# Mutating a helical minibinder against an MGS-like domain

The target was a bacterial MGS-like domain-containing protein: MSQITIRRVLISLADKSGLEQLLQGLAAFAIEVYSTGGTYVAIQKWLEQHPSQLTLIRLEDYLNYPEMPGGLVKTLHPRVHGGLLAEAGNQAQLEHMQEQGMVEFDLLAVNLYPFEETVAKGGGLEACRQQIDIGGVAMLRAGAKNFGRVAVLSRPQDYATTLQELAHEGTLGATTRLNLARIAFQQVLAYDQAISQYFDALEEVPC

The starting design was a 76-residue minibinder: QPFENLSPANQERVRELRAEQKGLRARYADLFGRVVAAQDSKDGDGEQRAAAFWAQMRVVSDQLAVVNGKIDRTRA

This is the structural model for those sequences.
Amino acid sequence: MSQITIRRVLISLADKSGLEQLLQGLAAFAIEVYSTGGTYVAIQKWLEQHPSQLTLIRLEDYLNYPEMPGGLVKTLHPRVHGGLLAEAGNQAQLEHMQEQGMVEFDLLAVNLYPFEETVAKGGGLEACRQQIDIGGVAMLRAGAKNFGRVAVLSRPQDYATTLQELAHEGTLGATTRLNLARIAFQQVLAYDQAISQYFDALEEVPC
Amino acid sequence: QPFENLSPANQERVRELRAEQKGLRARYADLFGRVVAAQDSKDGDGEQRAAAFWAQMRVVSDQLAVVNGKIDRTRA
Repeated sequence: MSQITIRRVLISLADKSGLEQLLQGLAAFAIEVYSTGGTYVAIQKWLEQHPSQLTLIRLEDYLNYPEMPGGLVKTLHPRVHGGLLAEAGNQAQLEHMQEQGMVEFDLLAVNLYPFEETVAKGGGLEACRQQIDIGGVAMLRAGAKNFGRVAVLSRPQDYATTLQELAHEGTLGATTRLNLARIAFQQVLAYDQAISQYFDALEEVPC
Repeated sequence: QPFENLSPANQERVRELRAEQKGLRARYADLFGRVVAAQDSKDGDGEQRAAAFWAQMRVVSDQLAVVNGKIDRTRA
């Protein structure tokens, strides 16, 4: 039963609830934190007030890739998914990653904005369509698939328990990672179900 | 270097440092639980107690950084 240490973390949160607890739990370790957008700004502000061993890296700098207009494919980048999907102990994969400048992410913290709340805002079909989260869903699935090496935090209510284990053990165990993977897939399922139900409830296609 | 390749003196030093590290991790984890409990508290001083526990966590974090650095140097 493999224990993992946490050296690199990718954090991208629609719901920033519990971000301080997440950072407090990681702060004792020499961890590189990759983040973007509003999550990056929130982490940066927290680190300015709280010296720690954490290093903040802007995801865009790591990707070093011209973003498609509209920001449509940012986290769908091979350097993100390769870092989540690379298998423990696979030498050919590790060599490929080194050649391509990819790093392994050991922990992923990503959550999804509830689609029901997007619908409730009343902006209509086009507004709801534009808010469908592709990158976050893809990252959750990638990290959860690779639970043999990656811990996935998809909900703020899981931060305290997981970080208590990390703080006490210095590692995260396979039972914890598998349970977190199960939860992540449940979050994706609920998200897609809400989108499907919204489409099913449409009485006619708006023009 | 792997632990088994270290001199007997350095093996003993690493054992001592790992014991210290374990104690500091246990203290850090206990304090983190107290921060969470205080943040979840409904009483009027919950935020103040959480800040006090967090300050203690910062001290333990600094101590862990020192111990971890000593382990790395001993194993170099």

The site lay mainly on two helical stretches of the target, around Gln21 to Ala28 and Ala160 to His168, and extended into neighbouring loops. From the binder's first helix, Phe32 lay between these stretches, against target Gln21, Gln24, Gly25, Ala160, Leu163 and Gln164. Binder Tyr28 hydrogen-bonded to the target backbone, Gln39 to target Gln21, and the backbone of Ala29 and Gly33 to target Gln164. From the second helix, Trp54 rested against target Gln24, Trp46 and His50.

All structures and binding effects described here were computed, not measured, and may be mistaken.

## 1. Tyr28Trp and Val35Asn

The first variant combined Tyr28Trp with Val35Asn and was predicted to be severely harmful. Binder Tyr28 had hydrogen-bonded to the backbone of target Gln24 and Ala28 while lying against Ala28 and Ala167, and Val35 had just grazed target Gln24. The variant could not be placed reliably on the target. Tryptophan is bulkier than tyrosine and lacks its hydroxyl, which may explain the loss, but asparagine also suits helices poorly. The starting design was retained.

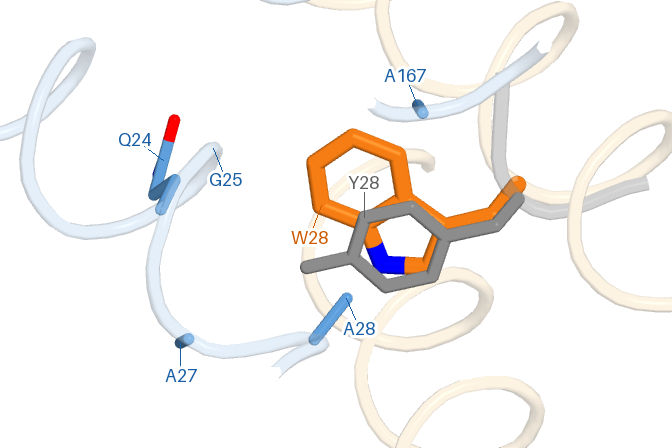
Tyr28Trp beside target Gln24, Ala28 and Ala167, with the old side chain in gray, the new one in orange and target residues in blue. In every panel, a dashed line is a polar contact in that particular model; only those that persist from model to model count as bonds in the text.

## 2. Val35Leu

Val35Leu alone was predicted to boost binding greatly. Where valine had scarcely reached target Gln24, leucine packed against it, although binder Tyr28 lost its hydrogen bond to the backbone of target Ala28. Leucine extends one carbon farther and is more comfortable in a helix, so it probably closed a gap while supporting the fold. This variant became the best design so far.

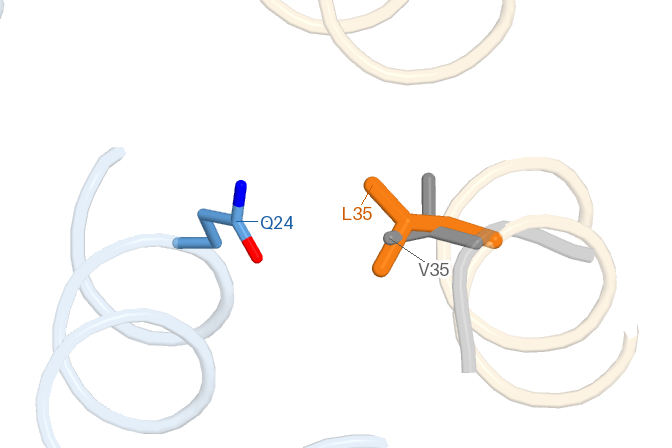
Val35Leu beside target Gln24.

## 3. Gln39Phe and Ala65Gly

With Gln39Phe and Ala65Gly, predicted affinity was lower. Phenylalanine could not reproduce the glutamine's hydrogen bond to target Gln21 and only brushed that residue, which also lost its packing with binder Val36. On the second helix, glycine gave up the alanine's contact with target Gln53 and may have loosened the helix. Either mutation could have been responsible, and neither was kept.

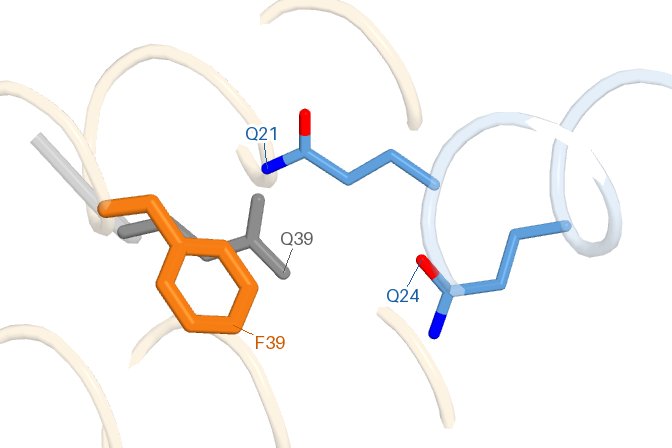
Gln39Phe beside target Gln21 and Gln24.

## 4. Arg25Ile and Asn68His

Arg25Ile together with Asn68His was predicted to diminish binding. On the first helix, Arg25 had rested on target Gly170, whereas isoleucine met target Phe29. On the second, histidine packed against target Gln53, which asparagine had hardly reached. Meanwhile, binder Ala29 lost its backbone hydrogen bond to target Gln164, Phe32 its packing with target Ala160, and Leu35 its packing with target Gln24. The peripheral gains apparently did not repay these central losses, and the pair was discarded.

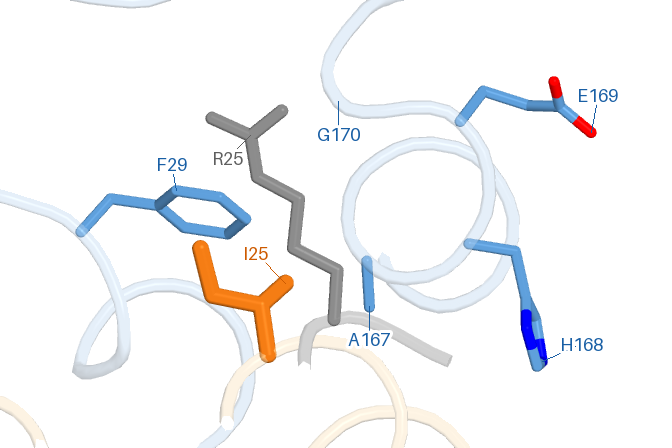
Arg25Ile near target Phe29, His168 and Gly170.

## 5. Gly44Glu and Arg58Ile

The pairing of Gly44Glu and Arg58Ile was predicted to be beneficial. Position 44, in a binder loop, made no lasting target contact before or after. On the second helix, isoleucine settled against target Pro51, which arginine had only skimmed. Binder Ser61 traded a hydrogen bond to the backbone of target Ala27 for packing against Ala28, and binder Ala65 drew back from target Gln53.

A compact hydrophobic side chain suits a proline ring, making Ile58 a plausible source of the gain, but an indirect effect of Glu44 could not be excluded. Both joined Leu35 in the best design so far.

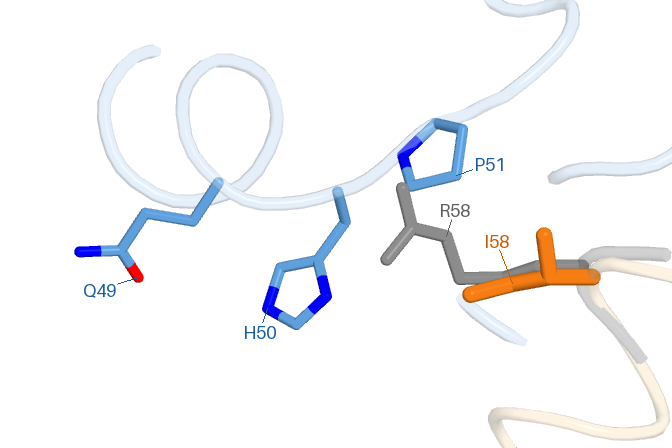
Arg58Ile near target Gln49, His50 and Pro51.

## 6. Leu35Arg and Trp54Ala

Leu35Arg with Trp54Ala was predicted to be strongly deleterious. No dependable model of the complex emerged. Binder Trp54 had spanned target Gln24, Ala27, Trp46 and His50 and hydrogen-bonded to His50, a role that alanine's methyl group could hardly fill. Arginine also placed a long, charged chain where leucine had fitted against target Gln24. Both mutations may have contributed, and both were dropped.

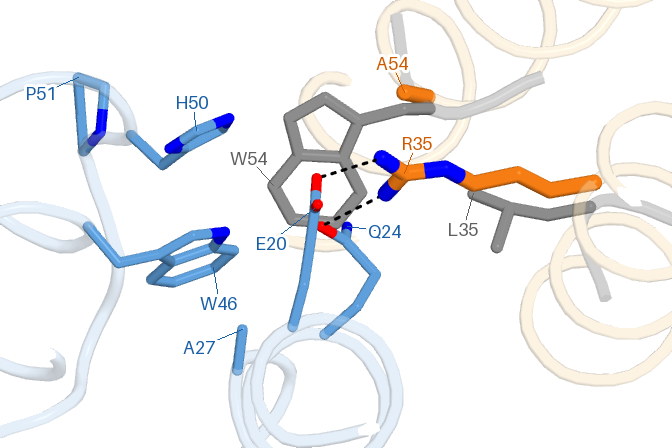
Trp54Ala and Leu35Arg among target Gln24, Ala27, Trp46 and His50.

## 7. Asn68Trp

The single mutation Asn68Trp was predicted to be harmful. Neither asparagine nor tryptophan held a stable contact with the target from this position late in the second helix, so the contacts offered no explanation. The best design so far was unchanged.

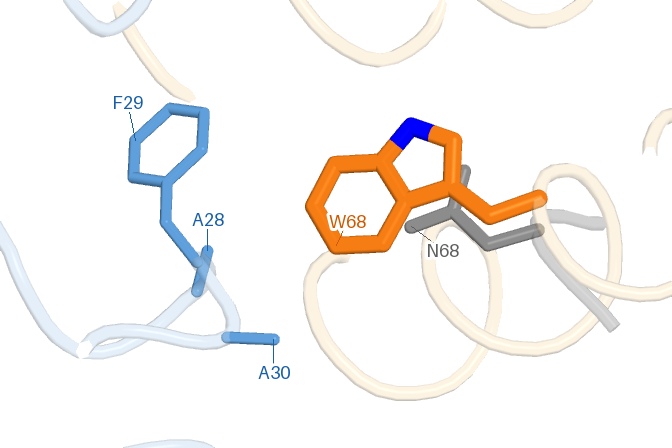
Asn68Trp with target Ala28, Phe29 and Ala30.

## 8. Asp40Glu and Ala65Arg

Asp40Glu and Ala65Arg were together predicted to be neutral. Glutamate lost the aspartate's faint contact with target Gln21. Arginine packed against target Gln53, which alanine had only grazed, and the backbone of binder Ser61 gained a hydrogen bond to the same residue. Added contact with this loop glutamine was perhaps worth little, or was offset by the other mutation. The pair was not carried forward.

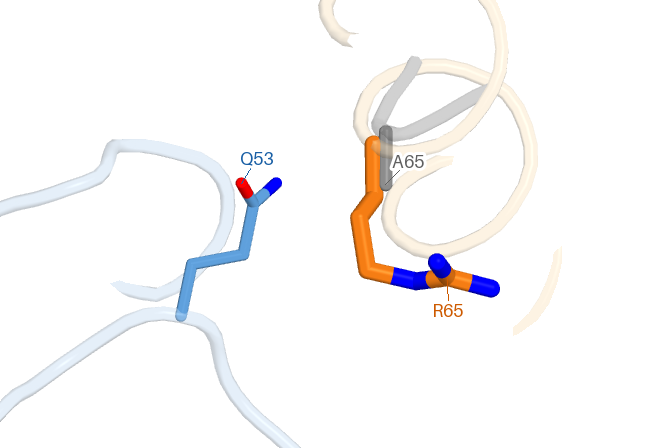
Ala65Arg beside target Gln53.

## 9. Leu35His and Gln39Met

Predicted affinity was much lower for the variant carrying Leu35His and Gln39Met. Histidine still packed against target Gln24 and even hydrogen-bonded to it, but methionine made no lasting contact where glutamine had bonded to target Gln21 and Gln24. Binder Trp54 lost its packing with target Ala27, and Ser61 with target Ala28, although Arg25 gained contact with target Phe29 and Ala65 with target Gln53. The histidine's bond seemingly could not make up for the missing amide and altered packing. Neither mutation was kept.

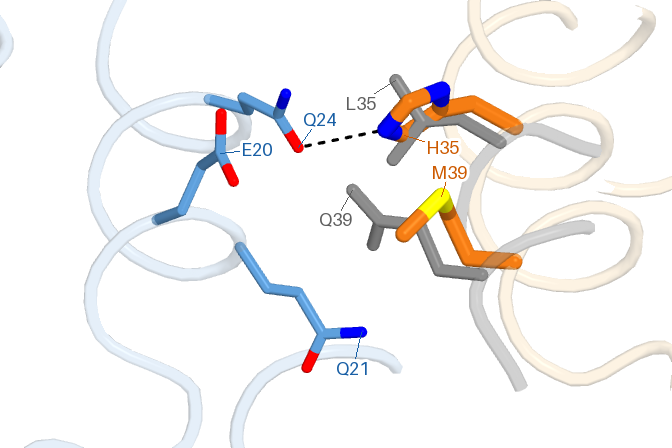
Gln39Met and Leu35His near target Glu20, Gln21 and Gln24.

## 10. Tyr28Trp and Trp54Gln

Combining Tyr28Trp with Trp54Gln was predicted to diminish binding sharply, and the binder's position on the target became uncertain. The mutations removed both the hydroxyl that bonded to the backbone of target Gln24 and the broad ring that lay against target Trp46 and His50. Each position had already been changed in a variant that fared very poorly, but never alone, so their separate costs remained unknown. The variant was set aside.

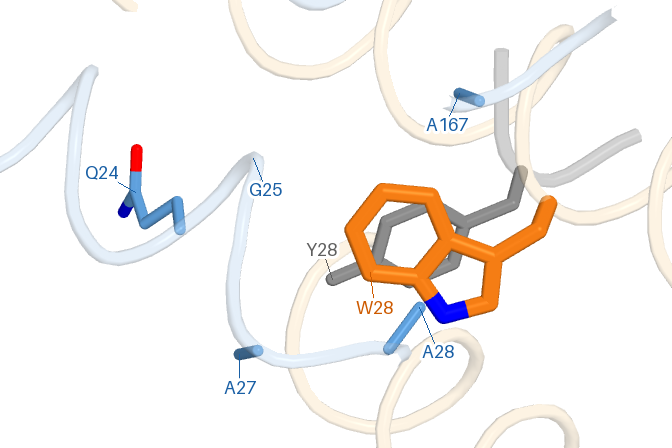
Tyr28Trp near target Gln24, Gly25, Ala28 and Ala167.

## 11. Arg25Phe and Met57His

Arg25Phe and Met57His were jointly predicted to be very harmful. Binder Arg25 had lain against target Gly170, while Met57, on the second helix, had only a marginal contact with target Gln24. The variant gave no trustworthy bound structure, and those modest contacts did not explain so large an effect. A rigid ring may have fitted less readily than flexible arginine, or histidine may have disturbed the binder's own packing. Both were discarded.

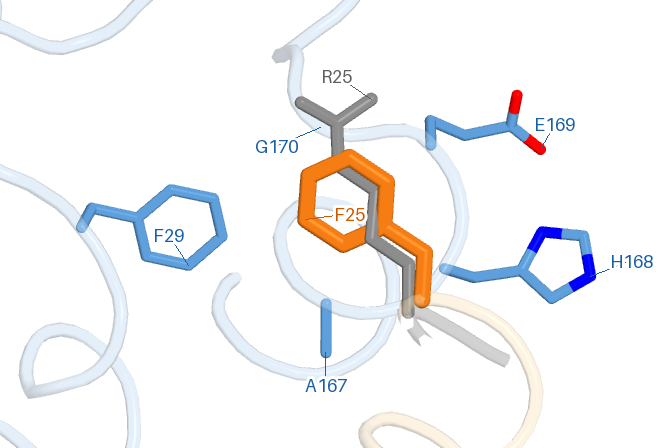
Arg25Phe near target Phe29, Ala167, His168 and Gly170.

## 12. Gln39Ile

Gln39Ile by itself was predicted to be deleterious. Hydrogen bonds to target Gln21 and Gln24 gave way to a glancing contact with Gln21, while binder Arg25 gained packing against target His168. This variant isolated position 39 and agreed with those containing phenylalanine or methionine there: the target's glutamines appeared to prefer a partner able to donate and accept hydrogen bonds. Gln39 stayed.

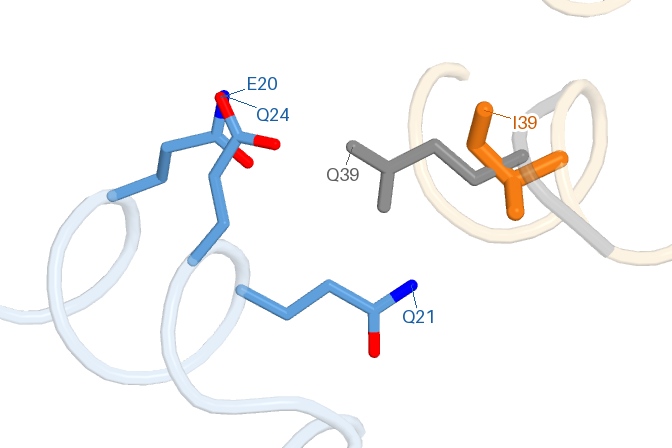
Gln39Ile near target Glu20, Gln21 and Gln24.

## 13. Gln21Glu and Asn68Trp

When the binder received Gln21Glu and Asn68Trp, predicted affinity was higher. Unlike the asparagine it replaced, Trp68 packed against target Ser2 and Phe29 and hydrogen-bonded to the Ser2 backbone, suiting an indole's flat face and NH group. Binder Arg25 left target Gly170, packed against Phe29 and bonded to the backbone of Ala167 and His168.

Binder position 21, on the first helix, held no stable target contact as either residue. Yet Gln21Glu was the only difference from variant 7, so it mattered when Trp68 was present. Its negative charge may have oriented Arg25, one helical turn away, helping arginine and tryptophan gather around target Phe29. Gln21Glu was not tried alone, and both mutations entered the best design so far.

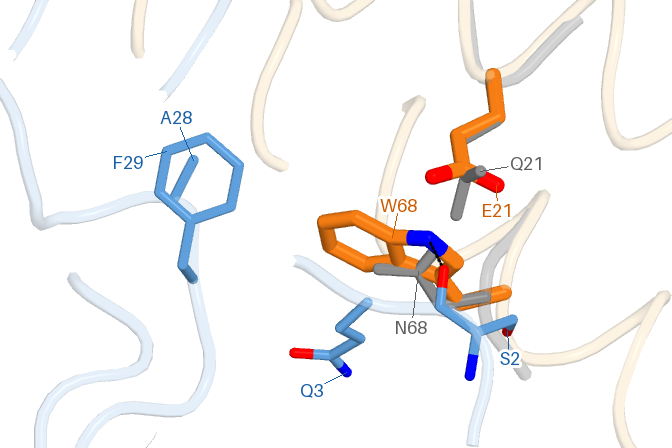
Asn68Trp and Gln21Glu with target Ser2, Gln3, Ala28 and Phe29.

## 14. Arg18Gln and Leu64Val

Arg18Gln with Leu64Val was predicted to diminish binding. On the first helix, position 18 exchanged faint contacts with target Met1 and Ser2 for one with Gln3. On the second, valine grazed target Ala28 much as leucine had. These small shifts did not account for the result, which might instead have reflected the lost charge or valine's weaker preference for helices. Neither mutation was adopted.

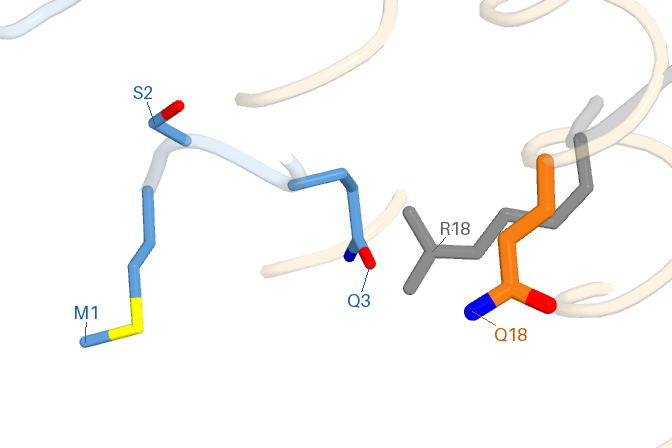
Arg18Gln near target Met1, Ser2 and Gln3.

## 15. Ala29Lys

On its own, Ala29Lys was predicted to be severely deleterious, and no reliable bound arrangement was found. Binder Ala29 had nestled against target Gln164, Ala167 and His168, close enough for its backbone to hydrogen-bond to Gln164. So close an approach between helices probably left no room for a long, charged side chain. Alanine was retained.

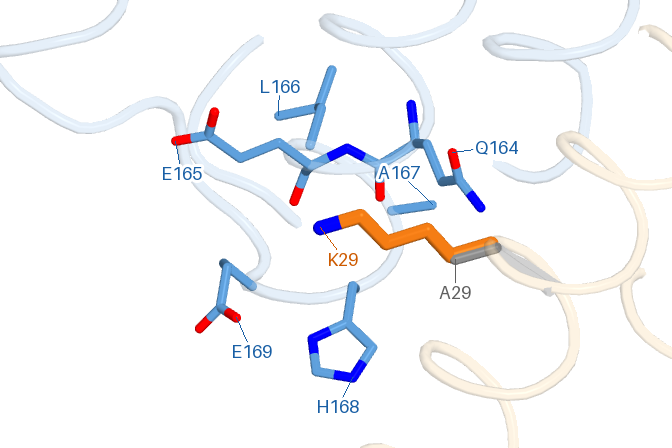
Ala29Lys, overlaid on the earlier design's pose, near target Gln164, Ala167 and His168.

## The final design and what the target favored

Variant 13 was the best design overall: QPFENLSPANQERVRELRAEEKGLRARYADLFGRLVAAQDSKDEDGEQRAAAFWAQMIVVSDQLAVVWGKIDRTRA

It carried Gln21Glu, Val35Leu, Gly44Glu, Arg58Ile and Asn68Trp. Its interface was modelled with confidence, and its predicted affinity was far higher than that of the starting design.

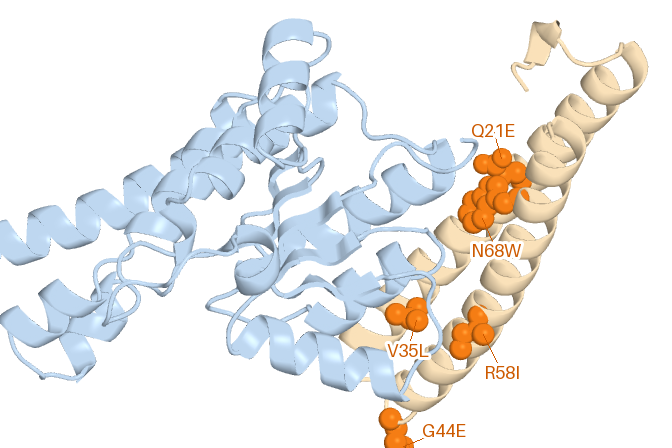
The final complex, with the target in pale blue, the binder in pale orange and side chains that differ from the start as orange spheres.

The predictions favored a closely fitted first helix, with small alanine at binder position 29, leucine at 35 to reach target Gln24, and glutamine at 39 to hydrogen-bond with target Gln21 and Gln24. Single mutations supported each of these choices. Binder Tyr28, Phe32 and Trp54 formed the aromatic centre of the interface, although Phe32 was never varied and the others were changed only in pairs.

Around that centre, the predictions favored hydrophobic Ile58 against target Pro51, introduced alongside Glu44. They also favored Arg25 and Trp68 packing against target Phe29 and donating hydrogen bonds to the target backbone, with Trp68 helpful only in the company of binder Glu21. They argued against a long side chain at 29, nonpolar residues at 39 and, on the weaker evidence of paired mutations, polar residues at 35 or replacement of Arg25, Tyr28 or Trp54.